The surface this binder covers includes two tryptophans in loops, a cysteine-glycine-proline stretch leading into a helix, a loop with backbone open to hydrogen bonding, and part of the N-terminal helix. It belongs to a thioredoxin domain-containing protein from a Verrucomicrobiota bacterium.

Target sequence: MAKEKQTARKAMAELKSKPVELKFKALDGTEVDLAKLRGKVVLVDFWATWCGPCMAELPKVSAAYEKFHGKGFEIVGISLDEDEVALKRVLKTKKIAWPQHFDGRGWENEIAHRFGITALPTMWLVNKEGMLVEVNPEGDLAEKIGKLLK

The binder is a 66-residue minibinder that meets this surface mainly through the first of its two helices.

Starting sequence: GENEEGETEQERYIRERLEYYARRYANDRAIRDWYKREEGPDSPYVIAMAQRMRKIERKMRRLRAQ

The two are predicted to dock like this:
């Protein structure tokens, strides 16, 4: 327990020490590359349709997207779903407009595995310089995004 | 060689993989429990999450057998 917690803090500190490197082709064909999103605030959302707590957070995330997307805020989803049809249905019915990484591998999702993601939801708030500044932002998400956009 | 805890490279690999799967299991359990509270014990999502947890248990058993 203590050694694992210390190791996790070291891995997080290292992740925050340099720009987040994330590049993929989204389900809708969009090319996503965080290096090309400098100057924008990015929320990287690790989630799945089977994750009830993730779905419960969605209204807040969608509201932030609507408020700030036109002001330089982007969201990038990393889906840990295995069922593409289920994922596409949720994207349509919940009007999720931002690009999604999907490889059908669930917890073995290439990106989630590479970054050691072991809990959902996990959300990364990335500033205009590409630096991870907060994991699972608590409190007023809109206020935090607004501050980072300034 | 061995690390500070007297582990070989293979033993360290197995331990880290087991720790990873244990964290995944705990998260799936938390989600299952969330659905149980929100929708009751017979929710299809409670059943689905339990099935996912069993898959993780099988992976851990196979890893321990190495």
């Amino acid at each position: 327990m203590a050694k694992e917690k210390q190791t996790a803090r070291k891995a997080m500190a290292e992740l925050k020490s340099k720009p987040v490197e994330l590049k993929f082709k989204a389900l809708d064909g969009t090319e996503v590359d965080l290096a090309k999103l400098r100057g924008k605030v990015v929320l990287v959302d690790f989630w799945a349709t089977w994750c009830g707590p993730c779905m419960a957070e969605l209204p807040k995330v969608s509201a932030a997207y609507e408020k700030f997307h036109g002001k330089g805020f982007e969201i990038v989803g990393i889906s840990l779903d295995e069922d593409e049809v289920a994922l596409k249905r949720v994207l349509k019915t919940k009007k999720i407009a931002w690009p999604q990484h999907f490889d059908g591998r669930g917890w073995e999702n290439e990106i989630a595995h590479r970054f050691g993601i072991t809990a959902l939801p996990t959300m990364w708030l990335v500033n205009k310089e590409g630096m991870l500044v907060e994991v699972n932002p608590e409190g007023d998400l809109a206020e935090k995004i607004g501050k980072l956009l300034k | 060689g061995e690390n500070e805890e007297g582990e070989t490279e293979q033993e360290r690999y197995i331990r880290e993989r087991l720790e990873y799967y244990a964290r995944r299991y705990a998260n799936d359990r938390a989600i299952r429990d969330w659905y149980k509270r929100e929708e009751g014990p017979d929710s299809p999502y409670v059943i689905a999450m339990a099935q996912r947890m069993r898959k993780i248990e099988r992976k851990m058993r196979r890893l321990r057998a190495q």

Every structure and binding effect here is computed rather than measured. Each design makes replacements in the current lead, the best binder so far, and is compared with it.

## Design 1: Mid-helix

What do Arg23Asn, Arg24Leu, Asn27Trp and Asp28Tyr do to the starting binder?

Result: Predicted affinity falls sharply, and no reliable pose emerges. Originally, these first-helix residues touch target Trp107, Thr118 and Ala119, with Arg24 forming a salt bridge to target Glu108 and Asn27 a hydrogen bond to the backbone of target Leu120. The new rings may be too bulky, but no single replacement can be blamed.

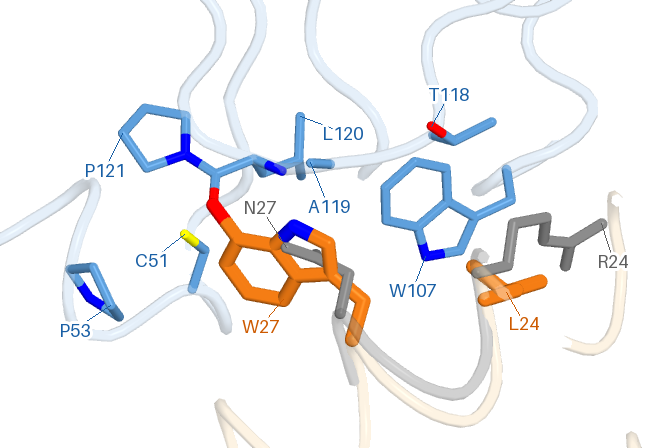
Asn27Trp and Arg24Leu, with old side chains gray and new ones orange, beside target Cys51, Pro53, Trp107 and Thr118 through Pro121 in blue. Dashes in these pictures mark polar contacts in a single prediction; the discussion ignores those that don't recur across predictions.

## Design 2: Position 52

What follows from Arg52Glu, a charge reversal in the second helix?

Result: Predicted binding is improved, and this becomes the current lead. Arg52 rests against target Trp50, whereas Glu52 makes no lasting contact. The binder also loses hydrogen bonds from Tyr20 and Asp28 to target Trp107, along with the salt bridge to target Glu108. The contacts do not explain the gain.

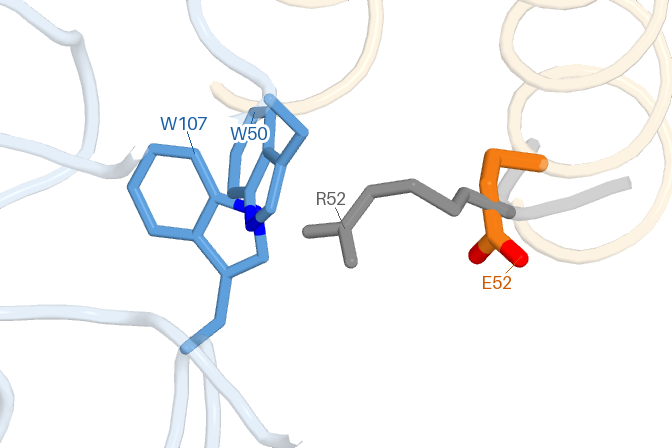
Arg52Glu, with target Trp50 and Trp107.

## Design 3: Position 34

How does the first helix respond to the smaller ring of Trp34Phe?

Result: The design ranks lower, so Trp34 stays. Both rings lie against target Gly52 and Pro53, and phenylalanine also reaches target Ala56. Glycine and proline offer a good resting place for an aromatic face, and the broader tryptophan may cover it better.

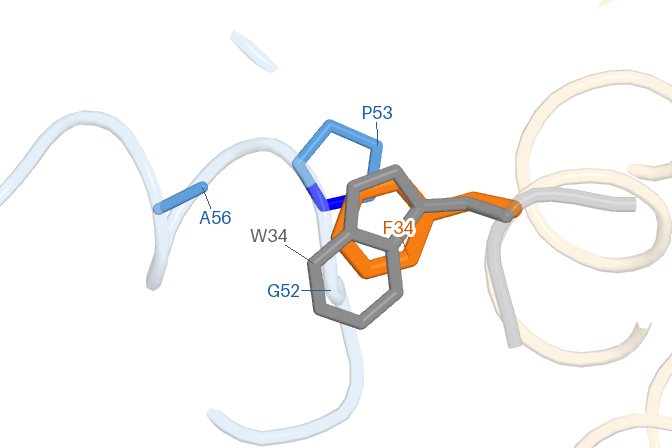
Trp34Phe beside target Gly52, Pro53 and Ala56.

## Design 4: Loop and both helices

What happens when Glu5Arg, Asn27Tyr, Ile31Leu and Met49Glu come together?

Result: The design is far inferior by the score and cannot be placed reliably. In the current lead, Glu5 pairs with target Lys3, Asn27 bonds to the target backbone, and Ile31 and Met49 touch target Trp50. Charge repulsion or disturbed packing could each contribute.

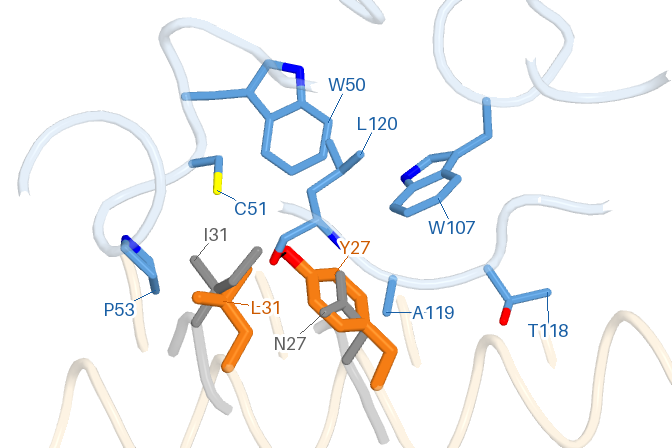
Asn27Tyr and Ile31Leu among target Trp50, Cys51, Pro53, Trp107 and Leu120.

## Design 5: Charge and shape

How do Glu5Lys, Glu19Lys, Arg24Trp and Ile31Leu fare as a set?

Result: Predicted binding is greatly reduced, leaving the pose uncertain. Lys19 could in principle relieve the repulsion between binder Glu19 and target Glu4. However, Lys5 cannot keep the salt bridge to target Lys3, and the other replacements alter side chains lying against target Trp107 and Pro53. Their effects cannot be separated here.

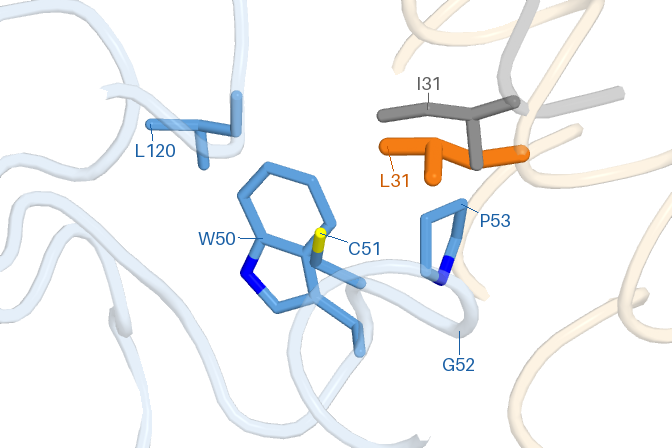
Ile31Leu, one replacement in this set, near target Trp50 through Pro53 and Leu120.

## Design 6: Position 31

What does Ile31Leu, in the first helix, do alone?

Result: It ranks far lower. Ile31 fits against target Trp50, Cys51 and Pro53, while leucine keeps only Pro53. Binder Tyr45 also loses target Trp50, although Arg24 gains target Thr118. Leucine is the same size as isoleucine but branches farther from the backbone, so shape seems to matter here. This replacement may also have hurt designs 4 and 5.

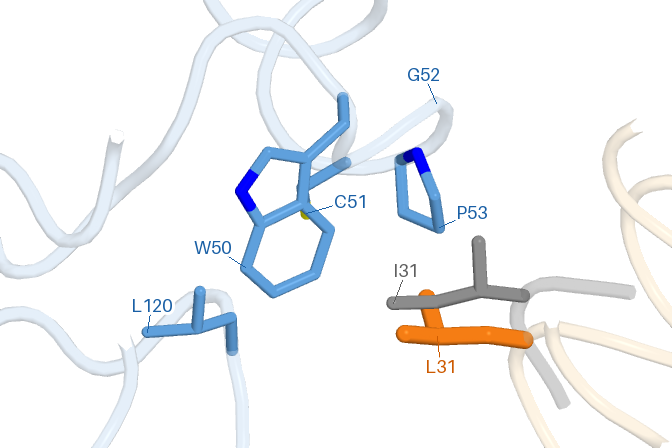
Ile31Leu, with target Trp50, Cys51, Gly52, Pro53 and Leu120.

## Design 7: Positions 5 and 27

Where does pairing Glu5Lys with Asn27Asp lead?

Result: Predicted affinity falls steeply, with no dependable pose. The amide of Asn27 can donate a hydrogen bond, which the similarly shaped aspartate cannot, so the link to the backbone of target Leu120 may suffer. Putting a lysine from the binder's loop near target Lys3 could be costly too.

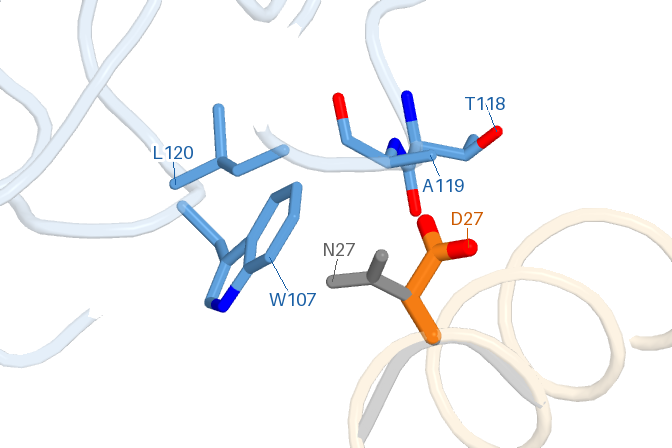
Asn27Asp, laid onto the earlier design's pose, with target Trp107, Thr118, Ala119 and Leu120.

## Design 8: Positions 23 and 49

What comes of Arg23Leu in the first helix with Met49Gln in the second?

Result: Predicted affinity rises, and both join Arg52Glu in the current lead. Leu23 keeps arginine's contact with target Thr118, which binder Arg24 now touches too, while Gln49 only grazes target Trp50, where methionine packed. Binder Glu19 no longer holds its charge close to target Glu4, and Ile31 loses target Cys51. Leucine may suit threonine's methyl group, but the credit belongs to the pair.

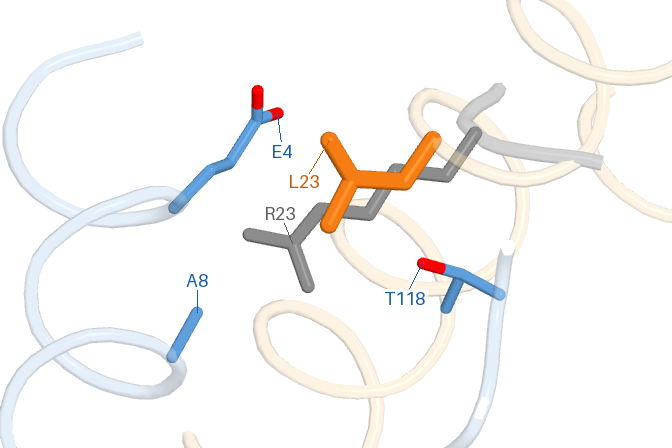
Arg23Leu, with target Glu4, Ala8 and Thr118.

## Design 9: Positions 17 and 20

How does the first helix take Arg17His and Tyr20Trp?

Result: By the score, the design is far inferior. His17 gives up a faint contact with target His113, while Trp20 keeps tyrosine's contact with target Thr118 and adds Glu108 and His113. Elsewhere, binder Ile31 regains target Cys51, but Arg24 loses target Thr118, Tyr45 loses target Trp50, and Glu19 again nears the like charge of target Glu4. The larger ring may shift the whole binder.

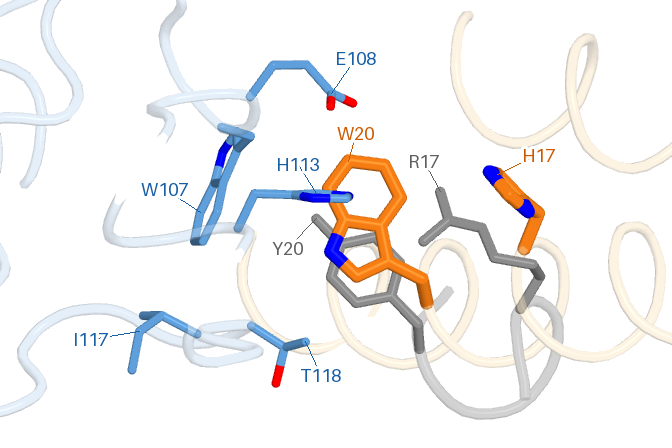
Tyr20Trp and Arg17His beside target Trp107, Glu108, His113, Ile117 and Thr118.

## Design 10: Along the first helix

What is the combined effect of Arg15Met, Leu18Val, Glu19Arg and Arg24Glu?

Result: The design ranks much lower, and its placement is unresolved. In the current lead, Arg15 and Leu18 make little or no contact. Glu19 hydrogen-bonds to target Thr7 and the backbone of target Lys5, and Arg24 lies against target Trp107 and Thr118, making the charge reversals the likelier causes.

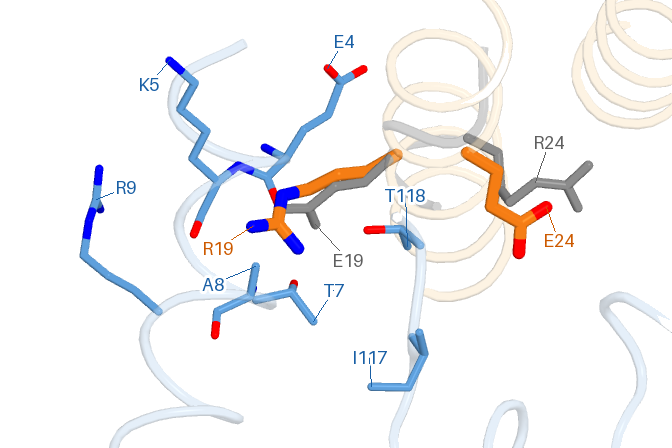
Glu19Arg and Arg24Glu, overlaid on the earlier pose, with target Glu4, Lys5, Thr7 and Thr118.

## Design 11: Position 47

Does Ile47His, in the second helix, make a difference?

Result: Predicted binding is essentially unchanged, and the current lead stays. Neither side chain holds a contact with the target, which probably explains the tolerance.

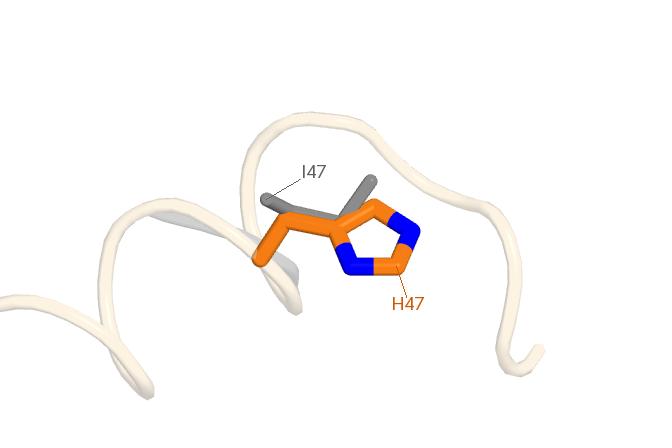
Ile47His, with no target residue close enough to draw.

## Design 12: Positions 23 and 27

What happens with Leu23Val and Asn27Asp?

Result: Predicted binding is strongly reduced, and no trustworthy pose is found. Valine is shorter than leucine and less suited to helices, so packing against target Thr118 may weaken. Asn27Asp also appears in design 7, which strengthens the suspicion that the bond to target Leu120 matters, without isolating it.

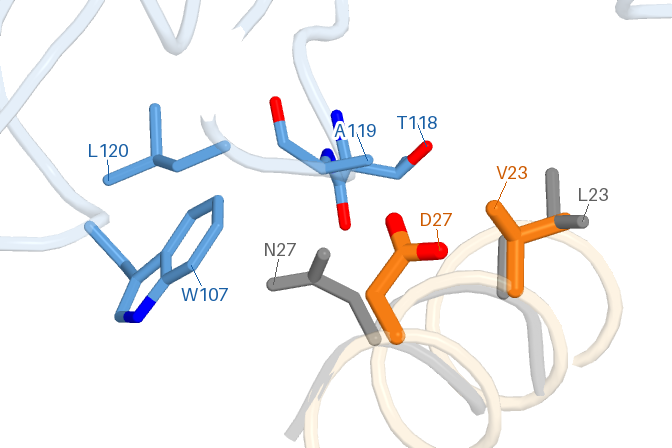
Asn27Asp and Leu23Val, placed on the earlier pose, near target Trp107 and Thr118 through Leu120.

## Design 13: Valine at 31

How does Ile31Val, which keeps isoleucine's branch point but drops a carbon, compare?

Result: Predicted affinity falls a long way, and the new contacts cannot be read reliably. Ile31 rests on target Pro53 in the current lead. Taken with the leucine result, this suggests that the site needs both isoleucine's reach and its branching.

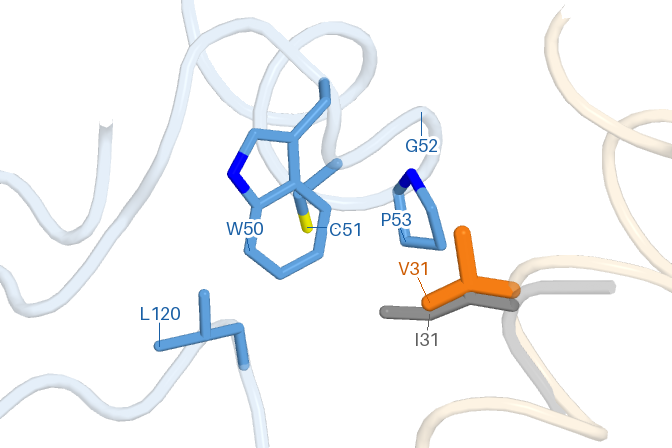
Ile31Val beside target Trp50 through Pro53 and Leu120.

## Design 14: Positions 17 and 34

What do Arg17Tyr and Trp34Lys do together?

Result: The pair ranks far lower, without a settled pose. Arg17 only brushes target His113, whereas Trp34 covers target Gly52 and Pro53. A flexible, charged lysine is probably a poor substitute for that flat ring, though Tyr17 may contribute.

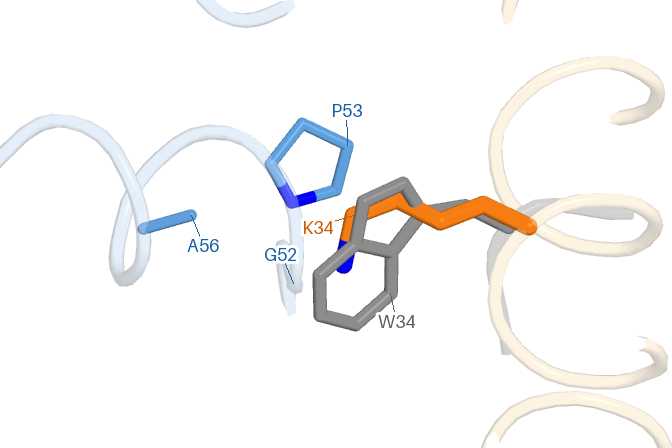
Trp34Lys, set onto the earlier pose, with target Gly52, Pro53 and Ala56.

## Design 15: Loop and first helix

How does the binder fare with Glu2Pro, Ala22Ser, Asp28Thr and Arg37Ala?

Result: It is superior by the score, and all four pass into the current lead. Of the old residues, only Asp28 even grazes the target, at Trp107, and none of the new ones makes a persistent contact. The contacts leave this gain unexplained.

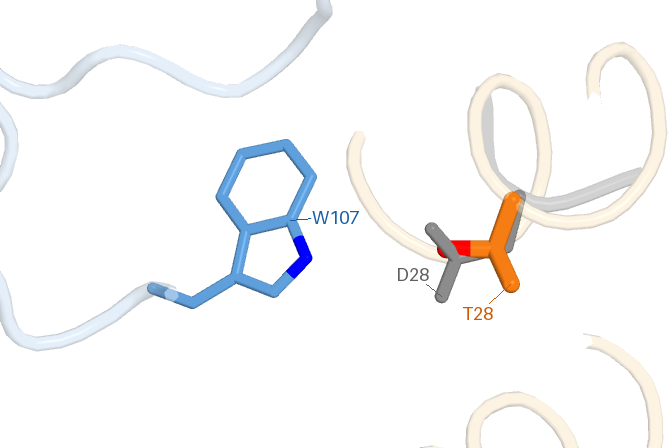
Asp28Thr, with target Trp107.

## Design 16: Positions 13 and 17

What follows from Tyr13Lys and Arg17Ser, early in the first helix?

Result: The design ranks about level and is not carried forward. Position 13 has no stable contact before or after, and Ser17 gives up only a light touch on target His113.

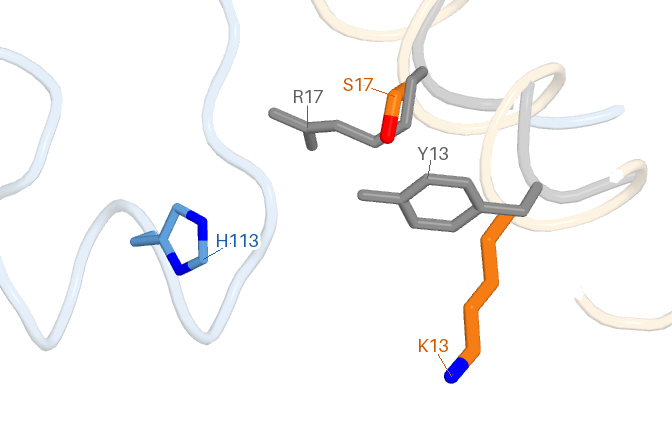
Arg17Ser and Tyr13Lys, with target His113.

## Design 17: Position 17

What does Arg17Ser do by itself?

Result: Predicted binding is again about unchanged, so the current lead stands. Arginine's slight contact with target His113 appears dispensable. That points toward Tyr20Trp and Trp34Lys in designs 9 and 14, although a ring at position 17 could behave differently from serine.

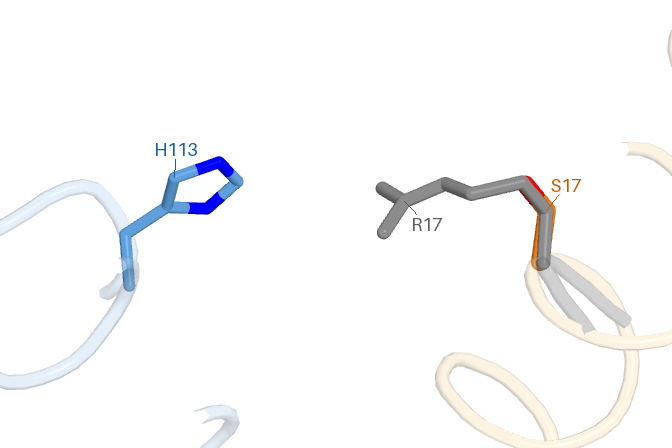
Arg17Ser near target His113.

## What this target wants

The best overall is design 15, which ranks far higher than the start and has a confidently predicted interface. It carries Glu2Pro, Ala22Ser, Arg23Leu, Asp28Thr, Arg37Ala, Met49Gln and Arg52Glu.

Final sequence: GPNEEGETEQERYIRERLEYYSLRYANTRAIRDWYKAEEGPDSPYVIAQAQEMRKIERKMRRLRAQ

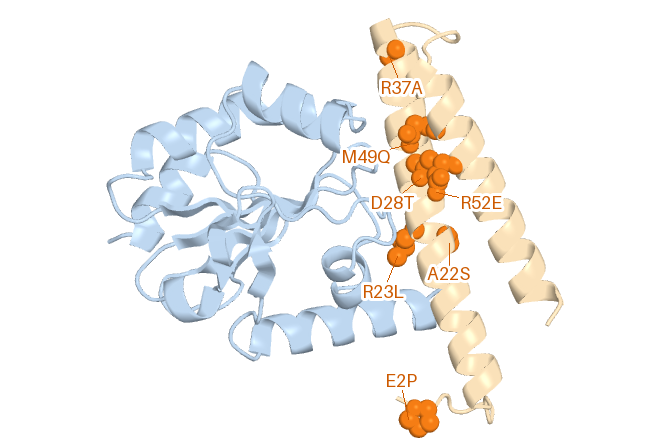
The final complex, with the target pale blue, the binder pale orange and side chains that differ from the start as orange spheres.

The predictions favor isoleucine at binder position 31, against target Cys51 and Pro53, and tryptophan at 34, over target Gly52 and Pro53. Single replacements support both. They also appear to favor asparagine at 27, bonded to the backbone of target Leu120, although it is never replaced alone.

Around this center, binder Tyr20, Leu23 and Arg24 gather on target Thr118, with Arg24 also against target Trp107 and Glu19 against target Glu4. Binder Tyr35 hydrogen-bonds to the backbone of target Trp50 and Gly52, while binder Tyr45 and Gln49 lie against that tryptophan. Tyr35 and Tyr45 are never varied, so their importance is untested. At binder position 52, glutamate is favored over arginine despite making no lasting contact.

The predictions disfavor even conservative replacements at 31 and 34 and, less certainly, aspartate or large rings at 27, tryptophan at 20, and charge reversals at 5, 19 and 24. Positions 13, 17 and 47 show some tolerance. Reaching more target residues does not by itself raise predicted affinity, and a close fit around the target's cysteine-glycine-proline stretch seems to count for more.